# Side-chain swaps in a minibinder against a CRISPR locus-related DNA-binding protein

Target, a CRISPR locus-related DNA-binding protein from Sulfolobaceae (possibly one domain of it): MKSYIFTLGIHEDFAVRRLVSTNVGRDDVIVVLVKSPMTGGNRRAINGLSAVMSKMGLRDSVVKEIEVKDIFHVVDQVSEILKEVKDPLIVDISGGESKTLAIGIILAVAVNKRVGRIYLEEDEEVSFQIEDFRTAAEGLSSELLRVLSTVVANPGIRQEVIAEMTGKKLKTTMNVVGILKKRRLVYQKGRGDGIYPTKLGILISKLNQENNRK

Starting minibinder, 66 residues: SRFERAARKLRRLVERLDGEGDEPPTEDEAEELEDAVDDAEDNAESSGDIPLAAILIFRAYKILKR

Modelled complex:
Amino acid sequence: MKSYIFTLGIHEDFAVRRLVSTNVGRDDVIVVLVKSPMTGGNRRAINGLSAVMSKMGLRDSVVKEIEVKDIFHVVDQVSEILKEVKDPLIVDISGGESKTLAIGIILAVAVNKRVGRIYLEEDEEVSFQIEDFRTAAEGLSSELLRVLSTVVANPGIRQEVIAEMTGKKLKTTMNVVGILKKRRLVYQKGRGDGIYPTKLGILISKLNQENNRK
Amino acid sequence: SRFERAARKLRRLVERLDGEGDEPPTEDEAEELEDAVDDAEDNAESSGDIPLAAILIFRAYKILKR
Repeated sequence: MKSYIFTLGIHEDFAVRRLVSTNVGRDDVIVVLVKSPMTGGNRRAINGLSAVMSKMGLRDSVVKEIEVKDIFHVVDQVSEILKEVKDPLIVDISGGESKTLAIGIILAVAVNKRVGRIYLEEDEEVSFQIEDFRTAAEGLSSELLRVLSTVVANPGIRQEVIAEMTGKKLKTTMNVVGILKKRRLVYQKGRGDGIYPTKLGILISKLNQENNRK
Repeated sequence: SRFERAARKLRRLVERLDGEGDEPPTEDEAEELEDAVDDAEDNAESSGDIPLAAILIFRAYKILKR
């Protein structure tokens, strides 16, 4: 059993695609969050999703209006809703126009240490495990950040070259790359191939780029 | 952009307060941090990077909860 959390605006098609792509089951719980006050466009999207879910043999979604006053207020409201659903979570915040709501949902699932995955489609789809986001956002050592930044700047770089650029022994570099791989901030397409950043790795590296520049 | 400036301000403040260890922020520090979060939030609505804003505000939230 898994739980879905969607933000809806006026279009439900992304949510339908997520349900199909993740093999939704009849026992899964589907929660729809909309910015208060609910609009006619929101209601039409909710009804559209409900019609598709009915054709798929699913129970109706649980619809909740969220007052979007500020991010921390959103976190409080969503945290209460999270008590009613079980892990793993599939969170898709691609819908709706409120970035405050989207950010608040990310924070709520992260601070409540939920197990699951967050999906967001802007220019392209970005997704990451909730626990990977939380661990990376809590902080990386300067050693990990330096290697990560090197990989982000040079996708496909070989570990030997990373070691040369950072002035470290190859074994030390391999250990650091191993940690980054375990945290899903980098990946290797095959043994012997270079090291590539994940989308989360690129995101985390942005935190380092302007640090202490004066 | 306004969001880039708000994000830089928030990042620097988070880094400064993290550098002070795990002690709770002072009332003045907490107010300054909350203001920086509000600025980032306001500017994120128009043009912000949702995951970047989420990382920075997550760090601010952790500091405020010390």

The site was largely hydrophobic. It included the target's helical residues Ile71, Phe72, Ile103, Ile106, Leu107, Val111, Phe133, Ala137, Leu203 and Leu207, with Leu120 on a strand and charged groups from Lys99, Glu138 and Glu210. The binder lay against it mainly through helix 3, with further contacts from helices 1 and 2.

Nothing was assayed: every structure and every effect on binding was predicted by a model. Each trial made one swap in the baseline, the best design up to that point, and a swap was carried forward only if the variant replaced the baseline.

## Trial 1: Ala54Lys

The Ala54Lys variant's predicted affinity for the target decreased sharply. In helix 3 of the binder, Ala54 had rested against the target's Ile106 and Phe133. The variant could not be placed on the target with confidence, so its contacts were unknown. A long, charged side chain was probably hard to accommodate where a methyl group had met hydrophobic residues.

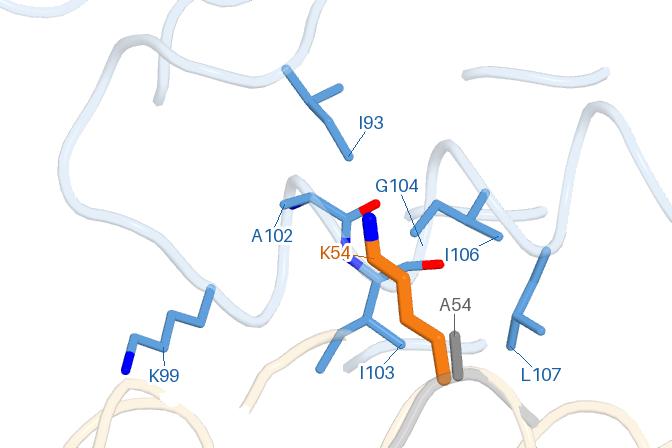
Ala54Lys laid onto the earlier design's pose near the target's Ile103, Ile106 and Leu107, with the old side chain gray, the new one orange and target residues blue. In every panel, a dashed line is a polar contact in that particular model; the description keeps to bonds found in a majority of the models.

## Trial 2: Glu15Leu

Modelling Glu15Leu suggested essentially unchanged binding to the target. Glu15, in helix 1, had only grazed the target's Leu207, and leucine made no lasting contact. The position seemed too peripheral for a hydrophobic side chain to help.

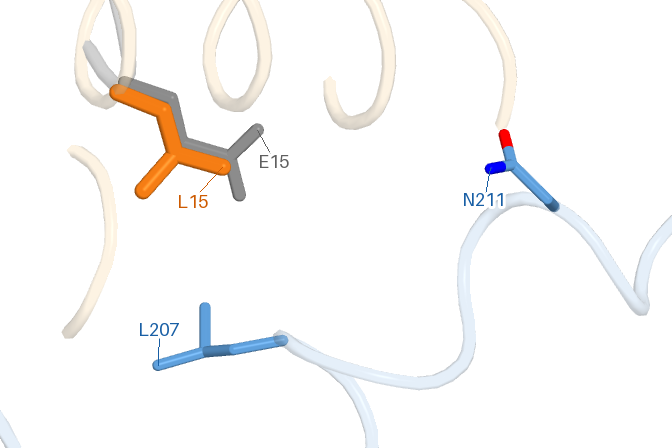
Glu15Leu with the target's Leu207 and Asn211.

## Trial 3: Gly48Ala

The thing to know about Gly48Ala is that it strengthened the predicted interaction with the target, and the variant became the baseline. Gly48, near the start of helix 3, had made a backbone hydrogen bond to the target's Lys99, whereas alanine lay in light contact with the target's Val126, Leu203 and Lys206.

The neighboring bonds rearranged. The binder's Glu45 lost its hydrogen bonds to the target's Lys99 and Thr100, while the backbones of binder residues Glu41, Asp42 and Ala44 gained bonds to Lys99. Alanine favors a helix more than glycine does, so the gain may have come from a steadier local backbone that presented carbonyl groups to the lysine.

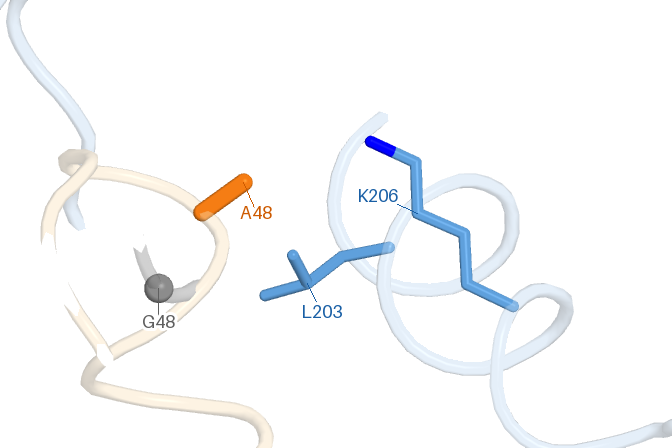
Gly48Ala near the target's Leu203 and Lys206, with the old binder laid onto the new pose.

## Trial 4: Tyr61Arg

Our calculations indicated that Tyr61Arg was about neutral toward complex formation. Tyr61, in helix 3, had covered the target's Phe72, Val75 and Val111, and arginine retained Phe72 and Val111. Its aliphatic stem could plausibly stand in for much of the ring. Farther away, the binder's Ser47 and Ile50 gained packing while some hydrogen bonds were lost. The baseline kept tyrosine.

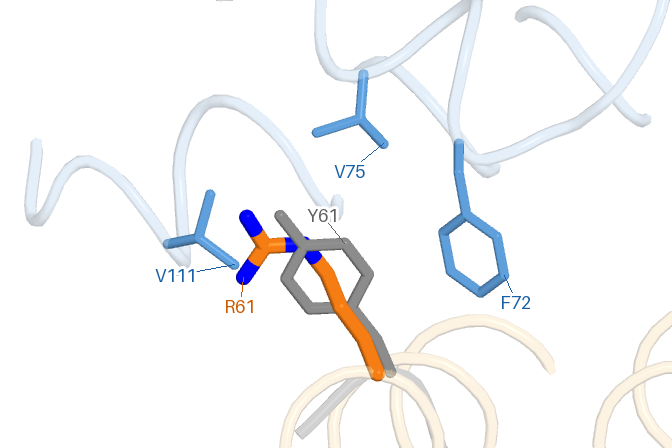
Tyr61Arg with the target's Phe72, Val75 and Val111.

## Trial 5: Arg59Tyr

With Arg59Tyr engineered into the binder, the target was predicted to find it a far looser partner. Arg59, in helix 3, had hydrogen-bonded to the backbone of the target's Ala136 and Ala137 and lain against Ala137. Tyrosine made neither bond and leaned on the target's Glu138. The binder's Ser47 also exchanged its bonds to target residues 122 to 124 for one to Glu121.

The two alanines lay near the end of a target helix, where exposed carbonyls suit a positively charged donor. Losing arginine's cap on that helix was a likely cause of the decline.

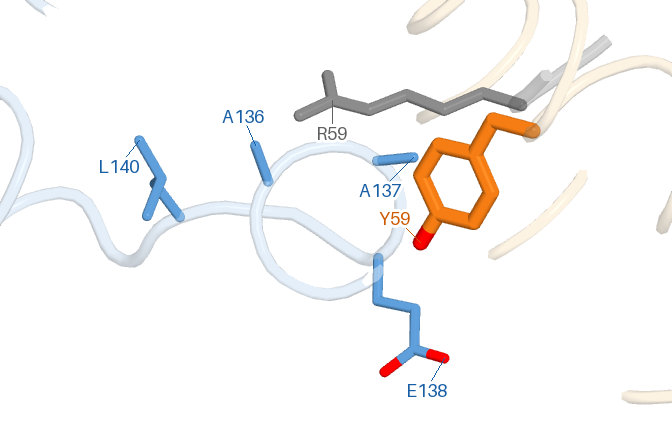
Arg59Tyr with the target's Ala136, Ala137, Glu138 and Leu140.

## Trial 6: Pro51Val

The Pro51Val variant's predicted affinity for the target increased, and it became the baseline, with Ala48 retained. Pro51, early in helix 3, had contacted the target's Leu120, Phe128 and Leu203, and valine kept the latter two. The binder's Ser47 took up packing on Leu120, its Ile50 reached the target's Glu122, and its Glu41 bonded to the backbone of the target's Thr100. The binder's Leu52 lost contact with the target's Lys206.

Valine gained no partners of its own. It may have helped by preserving hydrophobic contact while restoring the backbone NH that proline lacks, allowing the helix to settle better.

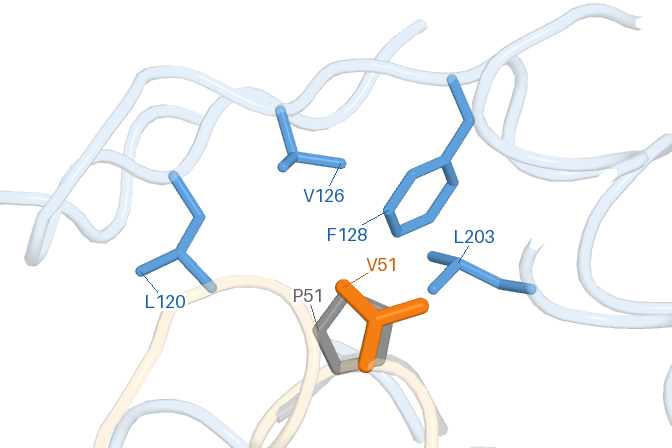
Pro51Val with the target's Leu120, Val126, Phe128 and Leu203.

## Trial 7: Glu15Asp

Modelling Glu15Asp suggested much the same binding to the target. In this baseline, Glu15 just brushed the target's Asn211, and the shorter aspartate had no persistent partner. As with leucine, the result implied that this helix 1 position contributed little.

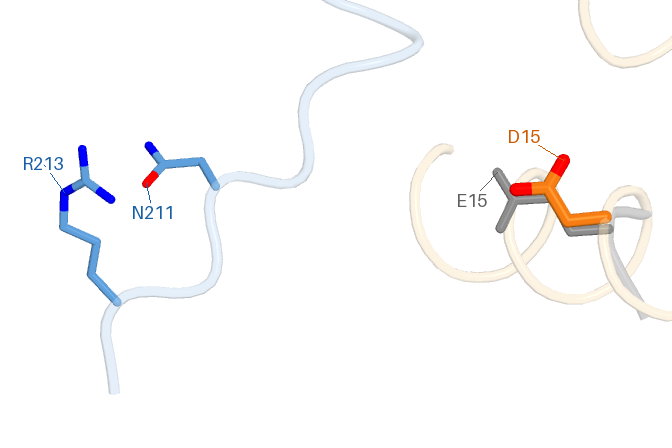
Glu15Asp with the target's Asn211 and Arg213.

## Trial 8: Asn43Ala

The thing to know about Asn43Ala is that it left the predicted interaction with the target largely alone. Both side chains, at the end of helix 2, were only marginally in touch with the target's Lys99. The amide was apparently dispensable.

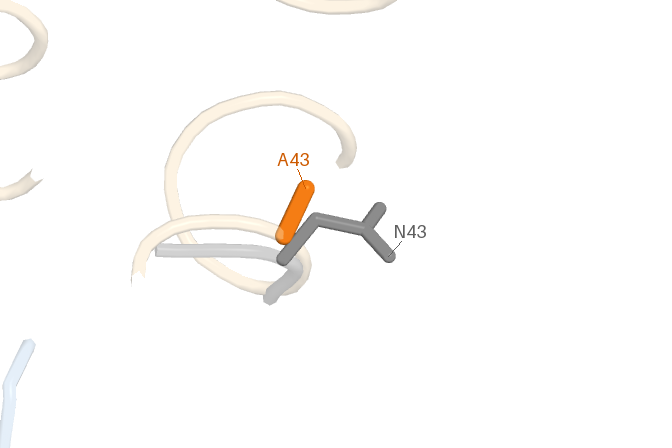
Asn43Ala, with no target residue close enough to be drawn.

## Trial 9: Ile55Met

Our calculations indicated that Ile55Met was roughly neutral toward complex formation. Ile55, in helix 3, had nestled among the target's Phe133, Ala137, Ile204 and Leu207. Methionine kept all of these and reached the target's Leu200, while the binder's Val51 gained contact with Phe133 and its Phe58 lost it. The pocket seemed to accept either hydrophobic shape without rewarding the extra reach, and isoleucine stayed.

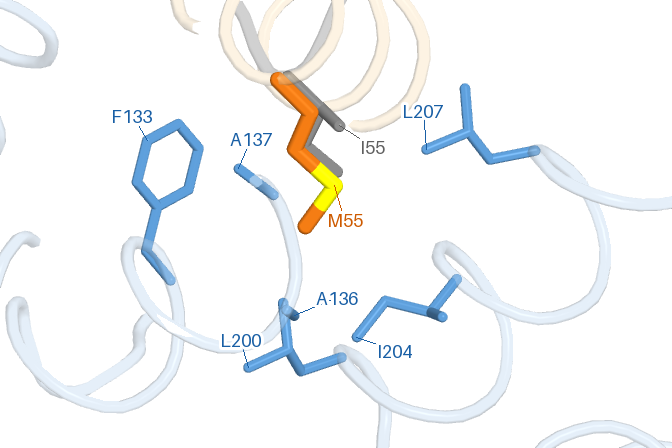
Ile55Met with the target's Phe133, Ala137, Leu200, Ile204 and Leu207.

## Trial 10: Asp42Arg

With Asp42Arg engineered into the binder, the target was predicted to find it an essentially unchanged partner. Asp42, in helix 2, had hydrogen-bonded to the target's Lys99 through its backbone, and arginine did likewise. That probably explained why even a charge reversal was tolerated.

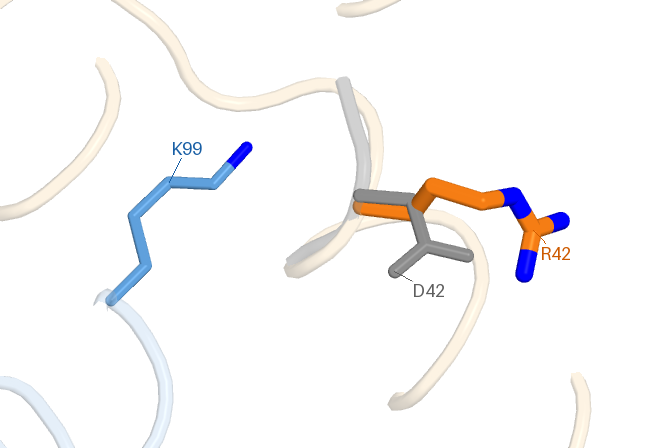
Asp42Arg with the target's Lys99.

## Trial 11: Ala53Lys

The Ala53Lys variant's predicted affinity for the target decreased steeply. At this helix 3 position, alanine and lysine alike only skimmed the target's Ile103, so direct contacts did not explain the loss.

Elsewhere, the binder's Glu41 and Asp42 lost their backbone bonds to the target's Lys99, and Glu41 lost its bond to the Thr100 backbone, although the binder's Ile50 gained packing on Lys99. The added bulk or positive charge may have disturbed this polar network.

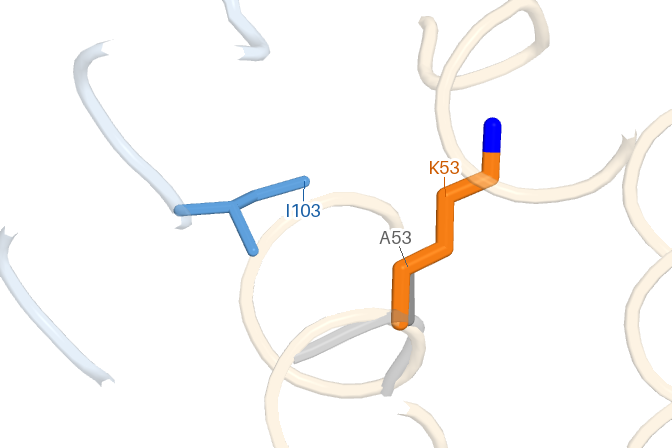
Ala53Lys with the target's Ile103.

## Trial 12: Leu64Phe

Modelling Leu64Phe suggested little change in binding to the target. Leucine and phenylalanine, near the end of helix 3, both rested on the target's Phe72. An aromatic partner evidently offered no advantage over an aliphatic one.

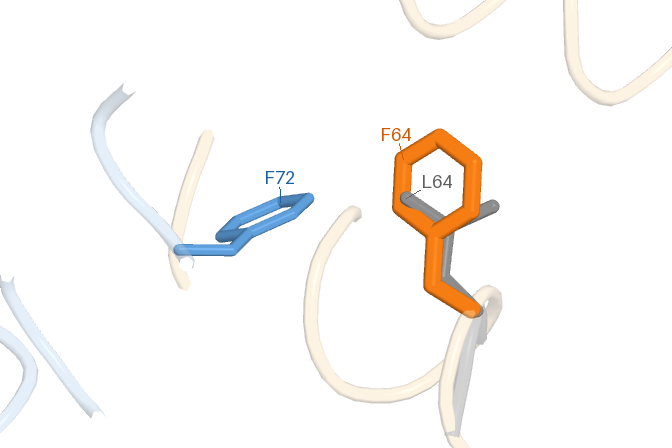
Leu64Phe with the target's Phe72.

## Trial 13: Arg12Met

The thing to know about Arg12Met is that it left the predicted interaction with the target about where it was. Arg12, in helix 1, had fleeting contact with the target's Arg213, and methionine found no regular partner. Any repulsion between the arginines was presumably too weak for its removal to matter.

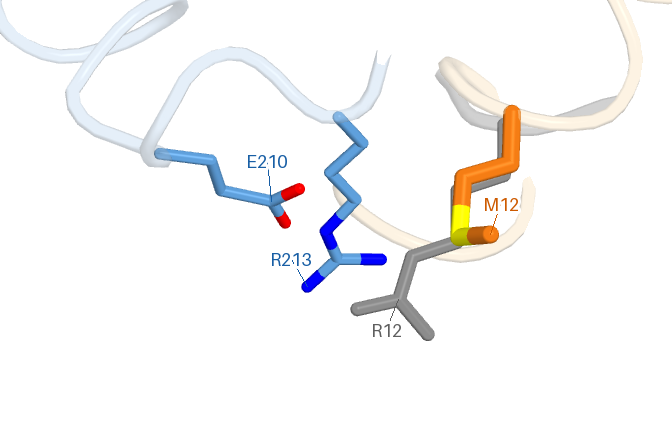
Arg12Met with the target's Glu210 and Arg213.

## Trial 14: Ala54Leu

Our calculations indicated that Ala54Leu disfavored complex formation. Leucine kept alanine's contacts with the target's Ile106 and Phe133 and added Ile103. However, the binder's Ile57 parted from the target's Phe72. The binder's Arg11 lost its bond to the target's Leu207 backbone and its salt bridge with the target's Glu210, which now lay near the binder's like-charged Glu4.

The larger side chain probably shifted the binder out of its seat. Together, leucine and lysine suggested a size limit at position 54, with charge perhaps explaining lysine's greater penalty.

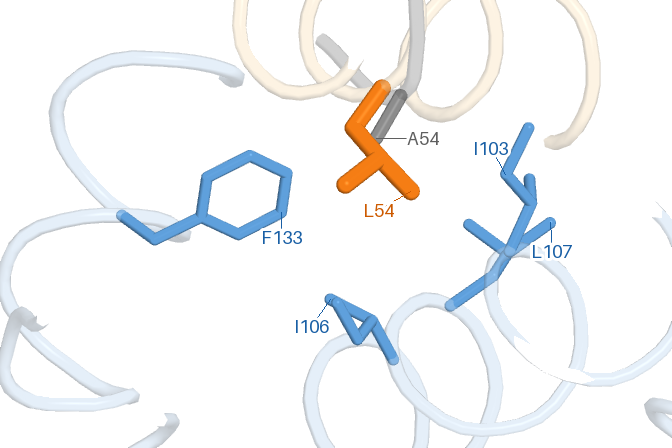
Ala54Leu with the target's Ile103, Ile106, Leu107 and Phe133.

## Trial 15: Lys62Leu

With Lys62Leu engineered into the binder, the target was predicted to find it a comparable partner. Lys62, in helix 3, had formed a salt bridge with the target's Glu138, whereas leucine held no stable contact. The bridge between the binder's Arg11 and the target's Glu210 also disappeared. Both ion pairs may have been worth little because water competes well for exposed charges.

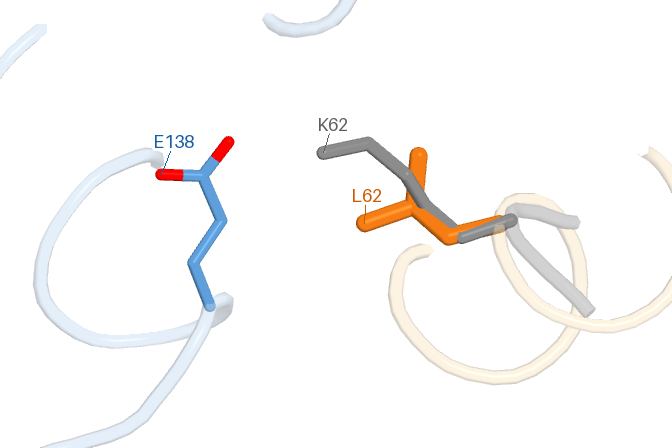
Lys62Leu with the target's Glu138.

## Trial 16: Asn43Glu

The Asn43Glu variant's predicted affinity for the target was broadly maintained. Like asparagine and alanine at this helix 2 position, glutamate hardly met the target's Lys99. No salt bridge formed, probably because the side chain was poorly placed to reach it.

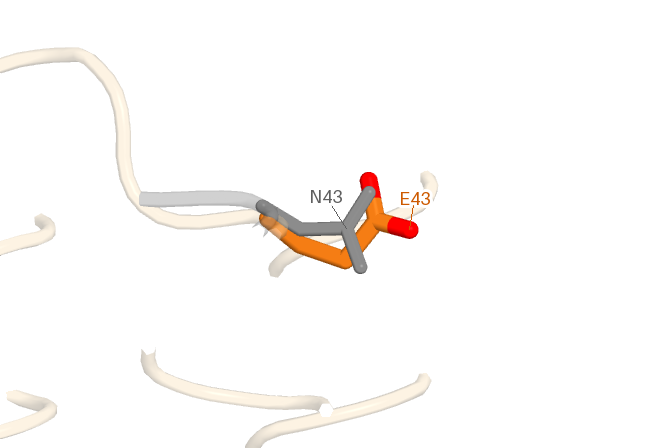
Asn43Glu, with no target residue close enough to be drawn.

## Trial 17: Ser47Ala

Modelling Ser47Ala suggested nearly unchanged binding to the target. Ser47, at the start of helix 3, had packed against the target's Leu120 and Val126 and hydrogen-bonded to its loop of Glu122, Asp123 and Glu124. Alanine lost the hydroxyl's bonds but kept the packing and its own backbone bond to Asp123, and added contact with Glu122. The binder's Arg8 also met the target's Glu210. The hydroxyl's bonds may only have repaid the cost of removing it from water. The baseline kept serine.

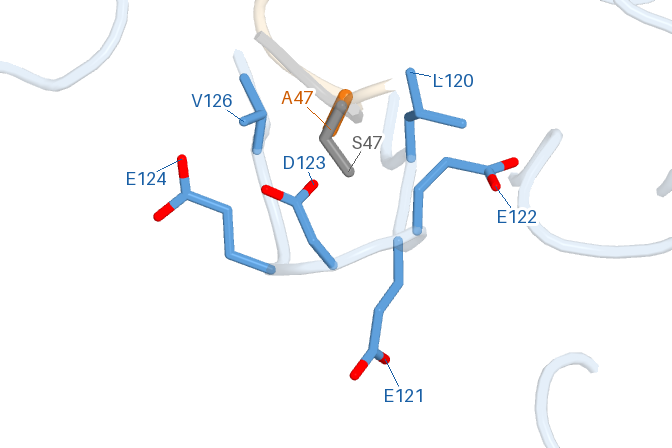
Ser47Ala with the target's Leu120, Glu122, Asp123, Glu124 and Val126.

## The resulting design

The best design carried Gly48Ala and Pro51Val. It was predicted to bind far better than the starting minibinder, and its interface was modelled with confidence.

Final sequence: SRFERAARKLRRLVERLDGEGDEPPTEDEAEELEDAVDDAEDNAESSADIVLAAILIFRAYKILKR

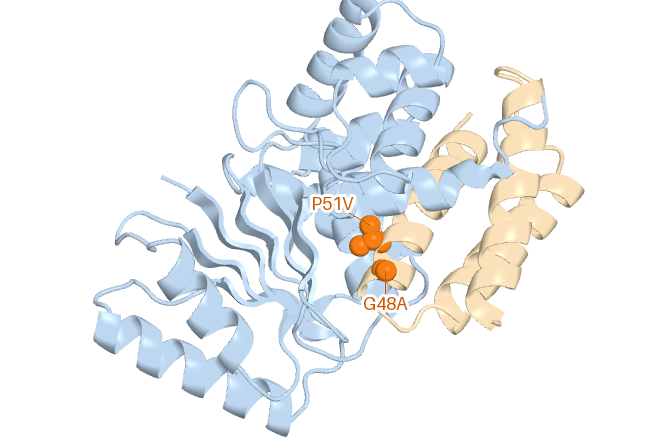
The whole final complex, with the target pale blue, the binder pale orange and the side chains at positions 48 and 51 as orange spheres.

## What the target wanted from a binder

The predictions favored a closely seated helix 3, with alanine at binder position 48 and valine at 51. Its hydrophobic face was carried by Ile50, Val51, Ile55, Ile57 and Phe58, although only 51 and 55 were varied. Position 55 accepted isoleucine or methionine, 61 tyrosine or arginine, and 64 leucine or phenylalanine. Small side chains were favored at 53 and 54.

Among polar contacts, the predictions favored keeping the binder's Arg59 against the target backbone at Ala137. Backbone bonds from binder residues 41, 42 and 44 to the target's Lys99 accompanied the improved designs, though their contribution was never isolated. Binder positions 12, 15, 42, 43, 47 and 62 tolerated the swaps tried without gaining from them.

The changes to avoid, by these predictions, were lysine at 53 or 54, extra bulk at 54 even when hydrophobic, and tyrosine in place of the arginine at 59.